Antibody Fv variants against a Down syndrome cell adhesion molecule-like protein 1 homolog

The target, a Down syndrome cell adhesion molecule-like protein 1 homolog from Schizophora: MPRELRCKAKNKAASSEYSAALIVNVPPKITPFDFGDTPTNVEDSVSVMCLIANGDLPIDIEWFFNDYGISSYSGINVVKGGKRNSVLSIDSVQARHAGKYSCRAKNHAAAVNYTTELIVNGTPTS

The starting Fv, numbered sequentially along each chain: VH: EVQLVESGGSVVQPGRALRLSCAASGITVSSYDMYWVRQAPGKGLEWLGYILSQSGTTYYADSVKGRFTISRDNSKNTLYLQMNSLRIEDTAVYYCAKEGYYATSTPSPLDVWGQGTTVTVSS VL: QSVLTQPRSVSGSPGQSVTISCTGTSSYISSSSYFSWYQQHPGKAPKFMIYDDSKRASGVPDRFSGSKSGNTASLIISGLQAEDEADYYCSSWSSTLGLVFGGGTQLTVL

Folding the sequences together gives this model.
Amino acid sequence: MPRELRCKAKNKAASSEYSAALIVNVPPKITPFDFGDTPTNVEDSVSVMCLIANGDLPIDIEWFFNDYGISSYSGINVVKGGKRNSVLSIDSVQARHAGKYSCRAKNHAAAVNYTTELIVNGTPTS
Amino acid sequence: EVQLVESGGSVVQPGRALRLSCAASGITVSSYDMYWVRQAPGKGLEWLGYILSQSGTTYYADSVKGRFTISRDNSKNTLYLQMNSLRIEDTAVYYCAKEGYYATSTPSPLDVWGQGTTVTVSS
Amino acid sequence: QSVLTQPRSVSGSPGQSVTISCTGTSSYISSSSYFSWYQQHPGKAPKFMIYDDSKRASGVPDRFSGSKSGNTASLIISGLQAEDEADYYCSSWSSTLGLVFGGGTQLTVL
């Protein structure tokens, strides 16, 4: 852990507070994840976990589908299991669920992401 | 349609307090990291602080730390900036802005801005 | 003093191209940091233009492009039009300072 740095330069009336601790924040680190080695069949269930192996709290964990927030797509559930993980689940995979899934972890130090692809058998070809 | 509308700017004397509001529509304010940015007359943009969407944790620029407080009221879908111990150099247009919901590393873009509200601190 | 250094002003004629630079101080901005760009017309709020160094925001004309080399981001505006006359700000993130903006560049279209 970086040593706490104290900020001594303050105006009592302007700061109203305490000696500020200047802490070097550790950025988040995402454990790699994927949907498995083989494509998923339509109507299968899948689940992946975005685990934050390292990084200073608080950490915001967000999911994206093809670069857009998950709340835009039906049939996808997200559950936060604690301060350092978020589980994305699809109870019944459909062709529309095929694509890129990204987990973004953000704290004050940095935002990082990890992307994997869900490949669905029976996905329409153009 | 996403809109952010700031209000509460006025002319005040040094040492006074003022609270700015940022009413959001088209989004839920607690779903995004929200920012306050100001611009003094004829000057550039200055970040003041932000509130993290999930934790509600706030961070501030050194220039305002201890004097300004960011909060939100999720039932009113509104972001606030409480400004205490105002100084002449706090005279500026104050903007609220929304972090874009993109899979970006850093920085996340501020993709929607309000029109701004003017605070003038003068004796 | 500024963590992100931009030229104070640039100018060009209609139809020409200009480049606005933004150089980060290496002690605060790493070479892996991403840059964003904002346009501001007089009396208006900043408008989001470029993110992730080179990606255009929705509705931004393709004559606006961005790039990065090392700690220097560039906004390139080709085919200059009168409405491009505005102030332009780069931004990036410092874990020490938070969100930082460049000092701004005034573009004049002659």

All structures and outcomes here are computed predictions, and none is a laboratory measurement.

1. The first variant combines two CDR-H2 edits, VH p.Tyr50Ile and p.Ser53Gly. Tyr50 stacks against target His108 and hydrogen-bonds to it, while Ser53 hydrogen-bonds to target Asp60. The pair is predicted to be strongly deleterious, so the starting design remains the parent sequence. No reliable pose emerges. Both hydroxyls and an aromatic ring go at once, and either edit could be responsible.

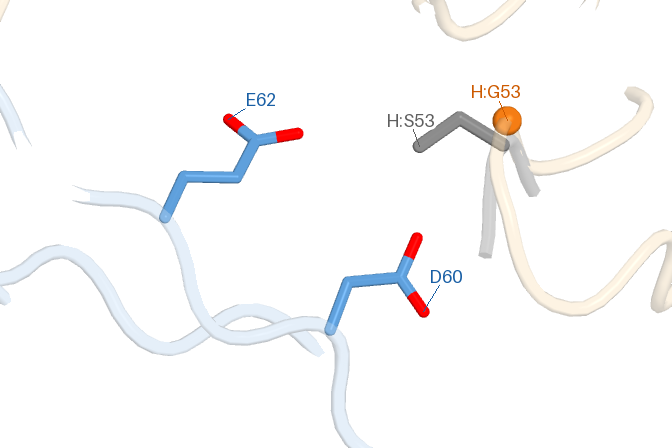
VH p.Ser53Gly, overlaid on the parent's pose near target Asp60 and Glu62, with the old side chain gray, the new one orange and target residues blue. Dashes in these pictures mark polar contacts in a single prediction; the discussion ignores those that don't recur across predictions.

2. VH p.Ser55Asp and p.Ala103Gly change small residues resting on target Pro58 and Phe64, respectively. Predicted affinity falls sharply, and neither edit is kept. The placement of the Fv is uncertain, but a carboxylate plausibly suits a proline surface poorly, and glycine both removes the methyl group facing Phe64 and loosens CDR-H3.

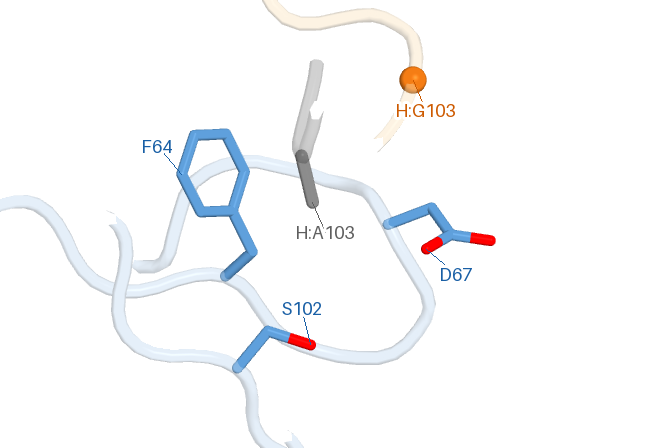
VH p.Ala103Gly, overlaid on the parent's pose, with target Phe64, Asp67 and Ser102.

3. Next come VH p.Ser31Arg, VH p.Asp33Asn and VL p.Trp93Pro. Ser31 has no stable contact, Asp33 forms a salt bridge with target Lys106 while lying near target Asp60, and Trp93 packs against target His108 and hydrogen-bonds to its backbone. The combination is computed to be highly unfavorable and is dropped. With no dependable pose to inspect, the missing charge pair and the missing indole are both suspects.

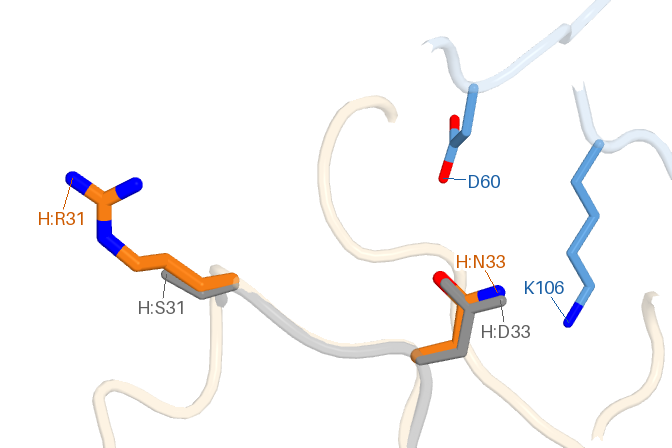
VH p.Ser31Arg and p.Asp33Asn, overlaid on the parent's pose, with target Asp60 and Lys106.

4. VH p.Tyr59Asn and VL p.Ser95Tyr alter the contacts with neighboring target loop residues: Tyr59 lies against His108, and Ser95 against Ala109. This variant is predicted to be very harmful, leaving the parent sequence unchanged. Its binding mode is unresolved. Removing a ring from beside the histidine may cost packing, and adding one beside the alanine may crowd the loop.

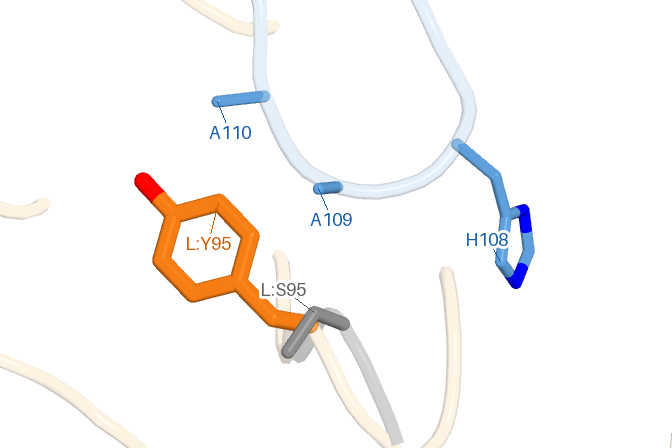
VL p.Ser95Tyr, overlaid on the parent's pose, with target His108, Ala109 and Ala110.

5. VH p.Leu52Trp and p.Thr106Leu enlarge two residues at the margin of contact. Leu52 only grazes target Pro58 and Asp60, and Thr106 only grazes target Ala111. Predicted affinity rises, and this variant becomes the parent sequence. The pose shifts, with Trp52 spreading across target Pro58, Ile59, Asp60 and Asn107, and Leu106 covering target Lys106, Ala110 and Ala111. The added nonpolar surface apparently outweighs the loss of the VH Ser53 bond to Asp60 and the VH Ser55 contact with Pro58, though the two edits share the credit.

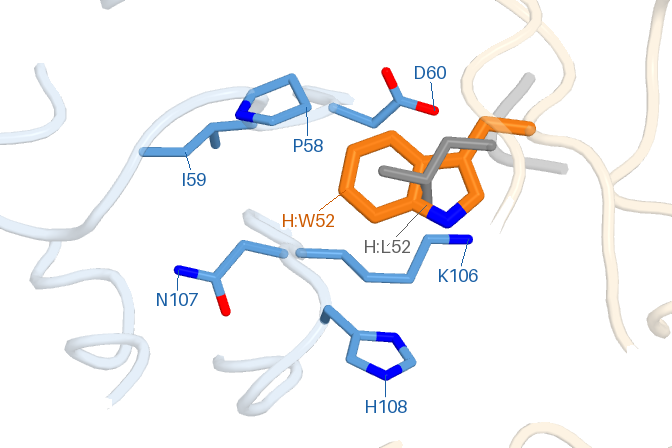
VH p.Leu52Trp with target Pro58, Ile59, Asp60, Lys106, Asn107 and His108.

6. VH p.Asp33Gln replaces the salt-bridge partner of target Lys106, and VH p.Trp52Tyr replaces the indole spanning target Pro58 to Asp60 and Asn107. Together they are predicted to be strongly deleterious and are discarded. Gln33 hydrogen-bonds to Lys106, and Tyr52 to the backbone of target Asn107 and His108, while VH Ser53 and Gln54 also gain hydrogen bonds. However, Tyr52 misses Ile59, and VL Ser95 leaves target Ala109. The extra polar contacts seem a poor exchange for a charge pair and broad packing.

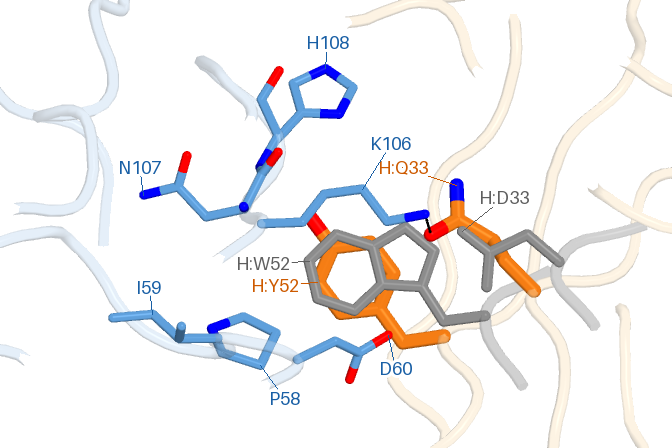
VH p.Trp52Tyr and p.Asp33Gln with target Pro58, Ile59, Asp60, Lys106, Asn107 and His108.

7. In VH p.Gln54Arg with p.Tyr102Ile, the outgoing glutamine lies against target Asp60, and the tyrosine skims target Phe64, Asp67 and Arg104. The result is computed to be favorable, and both edits enter the parent sequence. Arg54 forms a salt bridge with Asp60, Ile102 stays peripheral, and VH Ala103 gains a main-chain hydrogen bond with Asp67. A cation over this acidic strand is the simplest explanation, although Ile102 may help by reshaping CDR-H3.

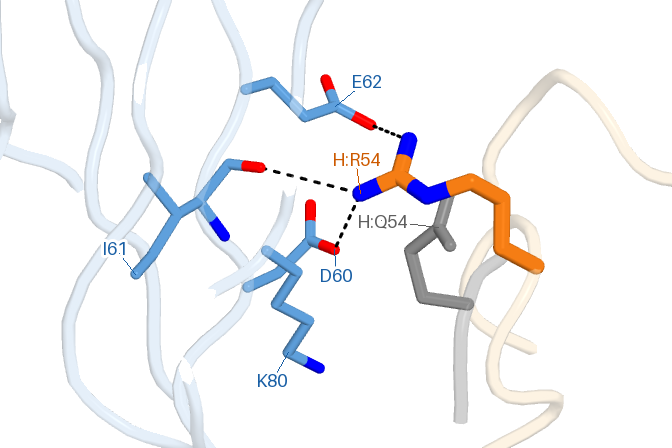
VH p.Gln54Arg with target Asp60, Ile61, Glu62 and Lys80.

8. VH p.Tyr59Gln and p.Ser105Ala affect the ring against target His108 and a serine that brushes target Ala111 and Asn113. Predicted affinity falls, so the parent sequence stands. Gln59 keeps contact with His108 and adds a hydrogen bond, VH Trp52 also reaches the histidine, and Ala105 brushes only Ala111. These contacts do not readily explain the decline; perhaps a flexible amide supports the imidazole less well than a ring does.

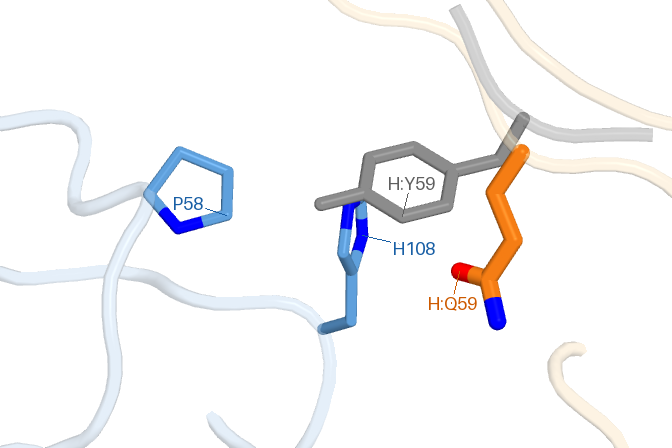
VH p.Tyr59Gln with target Pro58 and His108.

9. VH p.Thr57Ile, at a residue just within reach of target Pro58, is paired with VH p.Tyr59Asn, again replacing the ring beside target His108. The variant is predicted to be harmful and is set aside. Ile57 packs against Pro58, and Asn59 both contacts and hydrogen-bonds to His108. Elsewhere, VH Trp52 loses target Ile59 and VH Arg54 loses its bridge to target Asp60, so the local gains may disturb the rest of CDR-H2.

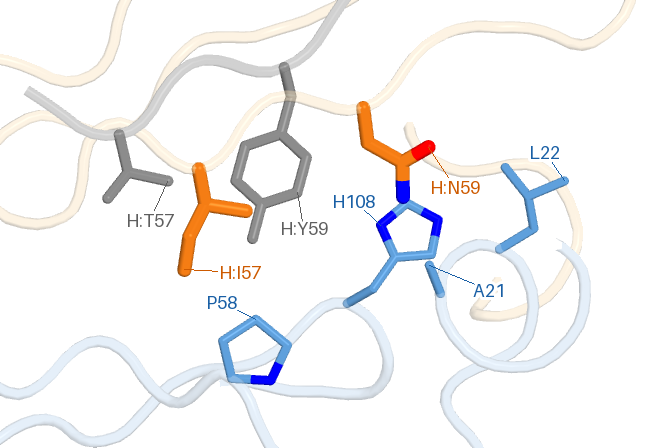
VH p.Tyr59Asn and p.Thr57Ile with target Ala21, Leu22, Pro58 and His108.

10. VH p.Asp33Val changes the acid paired with target Lys106, and VL p.Gly98Lys changes a glycine at the fringe of target His108. The computed effect is severely unfavorable, and the edits are rejected. No convincing pose is found. Valine cannot balance the lysine's charge, and a long cation may fit poorly where CDR-L3 had no side chain.

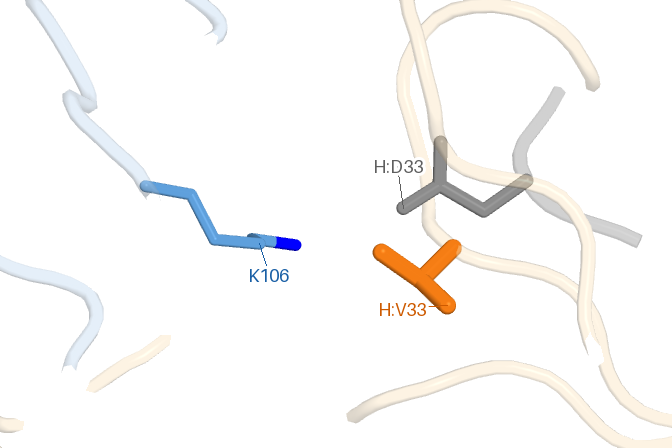
VH p.Asp33Val with target Lys106.

11. VH p.Tyr50Asp and VL p.Ser95Arg replace the tyrosine that packs and hydrogen-bonds with target His108 and the serine against target Ala109. Predicted affinity drops steeply, and the parent sequence is retained. Arg95 contacts Ala109 and makes a backbone hydrogen bond with His108, but Asp50 has no lasting contact. The pose shifts, pulling VH Trp52 off target Pro58 and Ile59 and breaking the bridge from VH Arg54 to target Asp60. As in variant 1, Tyr50 may be needed to seat the Fv.

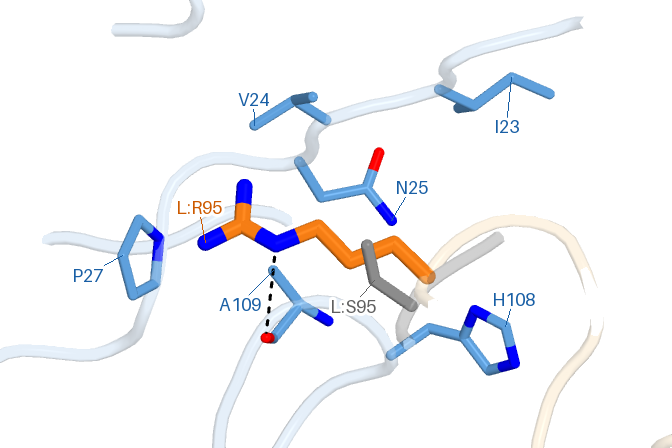
VL p.Ser95Arg with target Ile23, Val24, Asn25, Pro27, His108 and Ala109.

12. This variant carries VH p.Tyr101Arg, VH p.Leu106Ser and VL p.Gly98Pro. Tyr101 lies on target Glu62, Phe64 and Gly69, with a main-chain hydrogen bond to the glycine. Leu106 covers target Lys106, Ala110 and Ala111, and Gly98 skirts target His108. The set is predicted to be highly deleterious and is not adopted. The pose is too uncertain to assign blame, though serine gives up nonpolar surface and proline could distort CDR-L3.

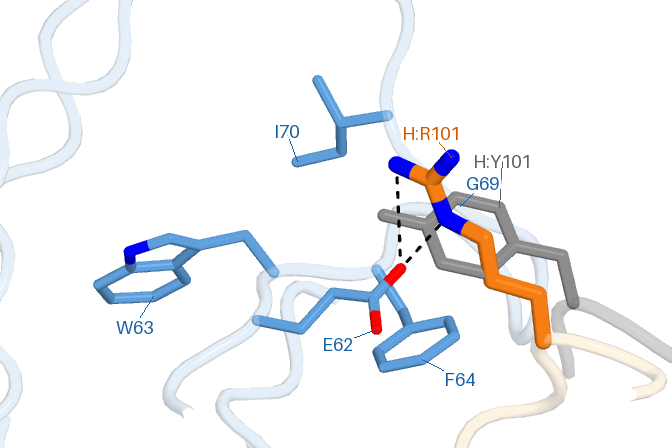
VH p.Tyr101Arg with target Glu62, Trp63, Phe64, Gly69 and Ile70.

13. VH p.Ser53Leu alters a serine that now hydrogen-bonds to target Glu62, and VH p.Tyr101Val alters the ring on target Glu62, Phe64 and Gly69. The pair is predicted to be neutral, and the parent sequence stays. Leu53 merely brushes target Asp60, Val101 keeps only Phe64, and VH Ala103 loses its bond with target Asp67. That these losses cost so little suggests that neither the hydroxyl nor the ring is essential in this parent.

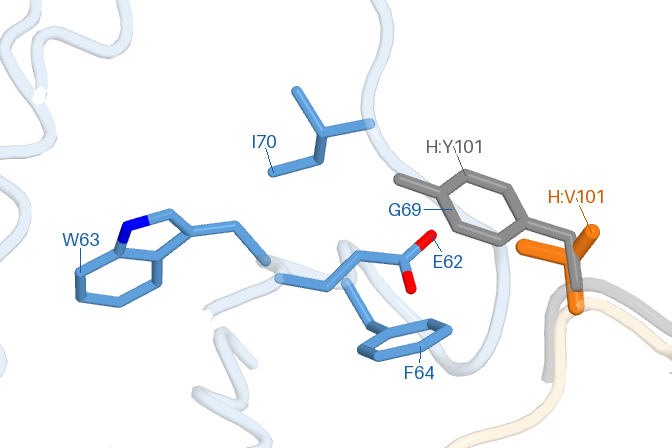
VH p.Tyr101Val with target Glu62, Trp63, Phe64, Gly69 and Ile70.

14. VH p.Tyr101Arg returns, with VH p.Ser108Tyr and VL p.Ser95Gly. Tyr101 occupies the same target patch as before, Ser108 hardly reaches target Arg104, and Ser95 rests on target Ala109. The variant is predicted to be beneficial and becomes the parent sequence. Arg101 packs on target Glu62 and Phe64 and forms a salt bridge with the glutamate. Tyr108 hydrogen-bonds to Arg104 and lies across it and target Lys106 and Ala111, while Gly95 keeps only light contact. VH Ile102 gains a backbone bond to Arg104, and VH Ala103 loses its bond to target Asp67. The new charge pair and ring probably drive the gain, which points to the companions of Arg101 as the trouble in variant 12.

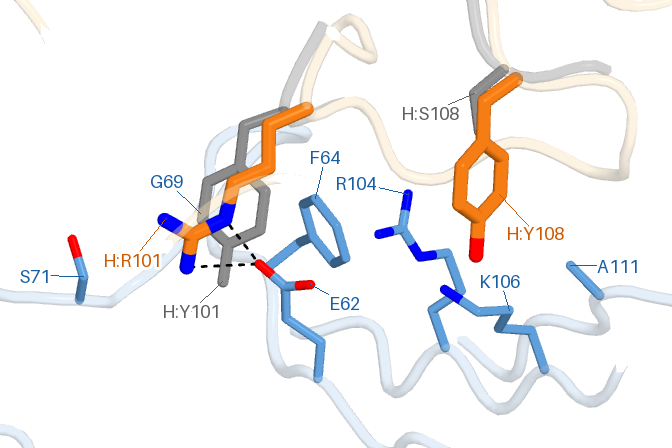
VH p.Tyr101Arg and p.Ser108Tyr with target Glu62, Phe64, Gly69, Ser71, Arg104, Lys106 and Ala111.

15. VH p.Asp33Tyr and p.Leu106Ile replace the acid bridging to target Lys106 and the leucine on target Ala110 and Ala111. Predicted affinity falls heavily, and neither edit is carried forward. In a shifted pose, Tyr33 packs on Lys106 and hydrogen-bonds to target Asp60, while Ile106 reaches only Ala111. VH Trp52 loses Lys106, and VH Glu99 switches to that lysine from target Arg104, possibly filling in for the missing aspartate at the expense of its own bridge.

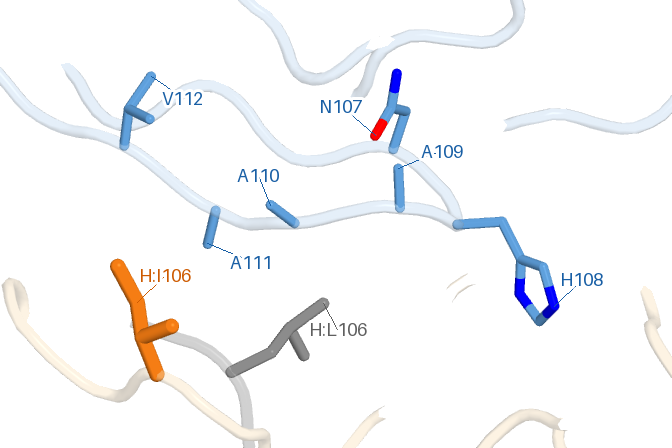
VH p.Leu106Ile with target Asn107, His108, Ala109, Ala110, Ala111 and Val112.

The best design overall is variant 14, with a confidently modelled interface and a predicted affinity far above that of the start. It carries VH p.Leu52Trp, p.Gln54Arg, p.Tyr101Arg, p.Tyr102Ile, p.Thr106Leu and p.Ser108Tyr, plus VL p.Ser95Gly.

Its sequence: VH: EVQLVESGGSVVQPGRALRLSCAASGITVSSYDMYWVRQAPGKGLEWLGYIWSRSGTTYYADSVKGRFTISRDNSKNTLYLQMNSLRIEDTAVYYCAKEGRIATSLPYPLDVWGQGTTVTVSS VL: QSVLTQPRSVSGSPGQSVTISCTGTSSYISSSSYFSWYQQHPGKAPKFMIYDDSKRASGVPDRFSGSKSGNTASLIISGLQAEDEADYYCSSWSGTLGLVFGGGTQLTVL

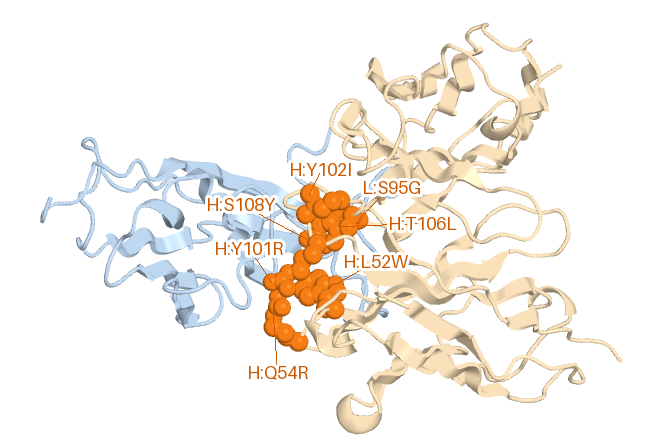
The whole final complex, with the target pale blue, the Fv pale orange and side chains that differ from the start as orange spheres.

Against this target, the predictions favor matching the charges on neighboring strands. Target Asp60 and Glu62 take arginines at VH 54 and 101, while target Lys106 and Arg104 pair with VH Asp33 and Glu99. Around target His108 they favor aromatic rings: VH Tyr50, VH Tyr59 and VL Trp93. They also favor broad packing, with VH Trp52 over target Pro58 to Asp60, VH Leu106 on target Ala110 and Ala111, and VH Tyr108 across target Arg104 and Lys106. Small residues appear to suit VH 103, against target Phe64, and VL 95 and 98, beside the His108 loop.

The changes to avoid are neutralizing VH Asp33, trading the rings around target His108 for smaller side chains, replacing VH Trp52 or Leu106, and adding bulk at VL 95 or 98. Every variant that does one of these is predicted to bind less well, even when it gains hydrogen bonds. Because the edits always come in groups, each single-position preference remains an inference.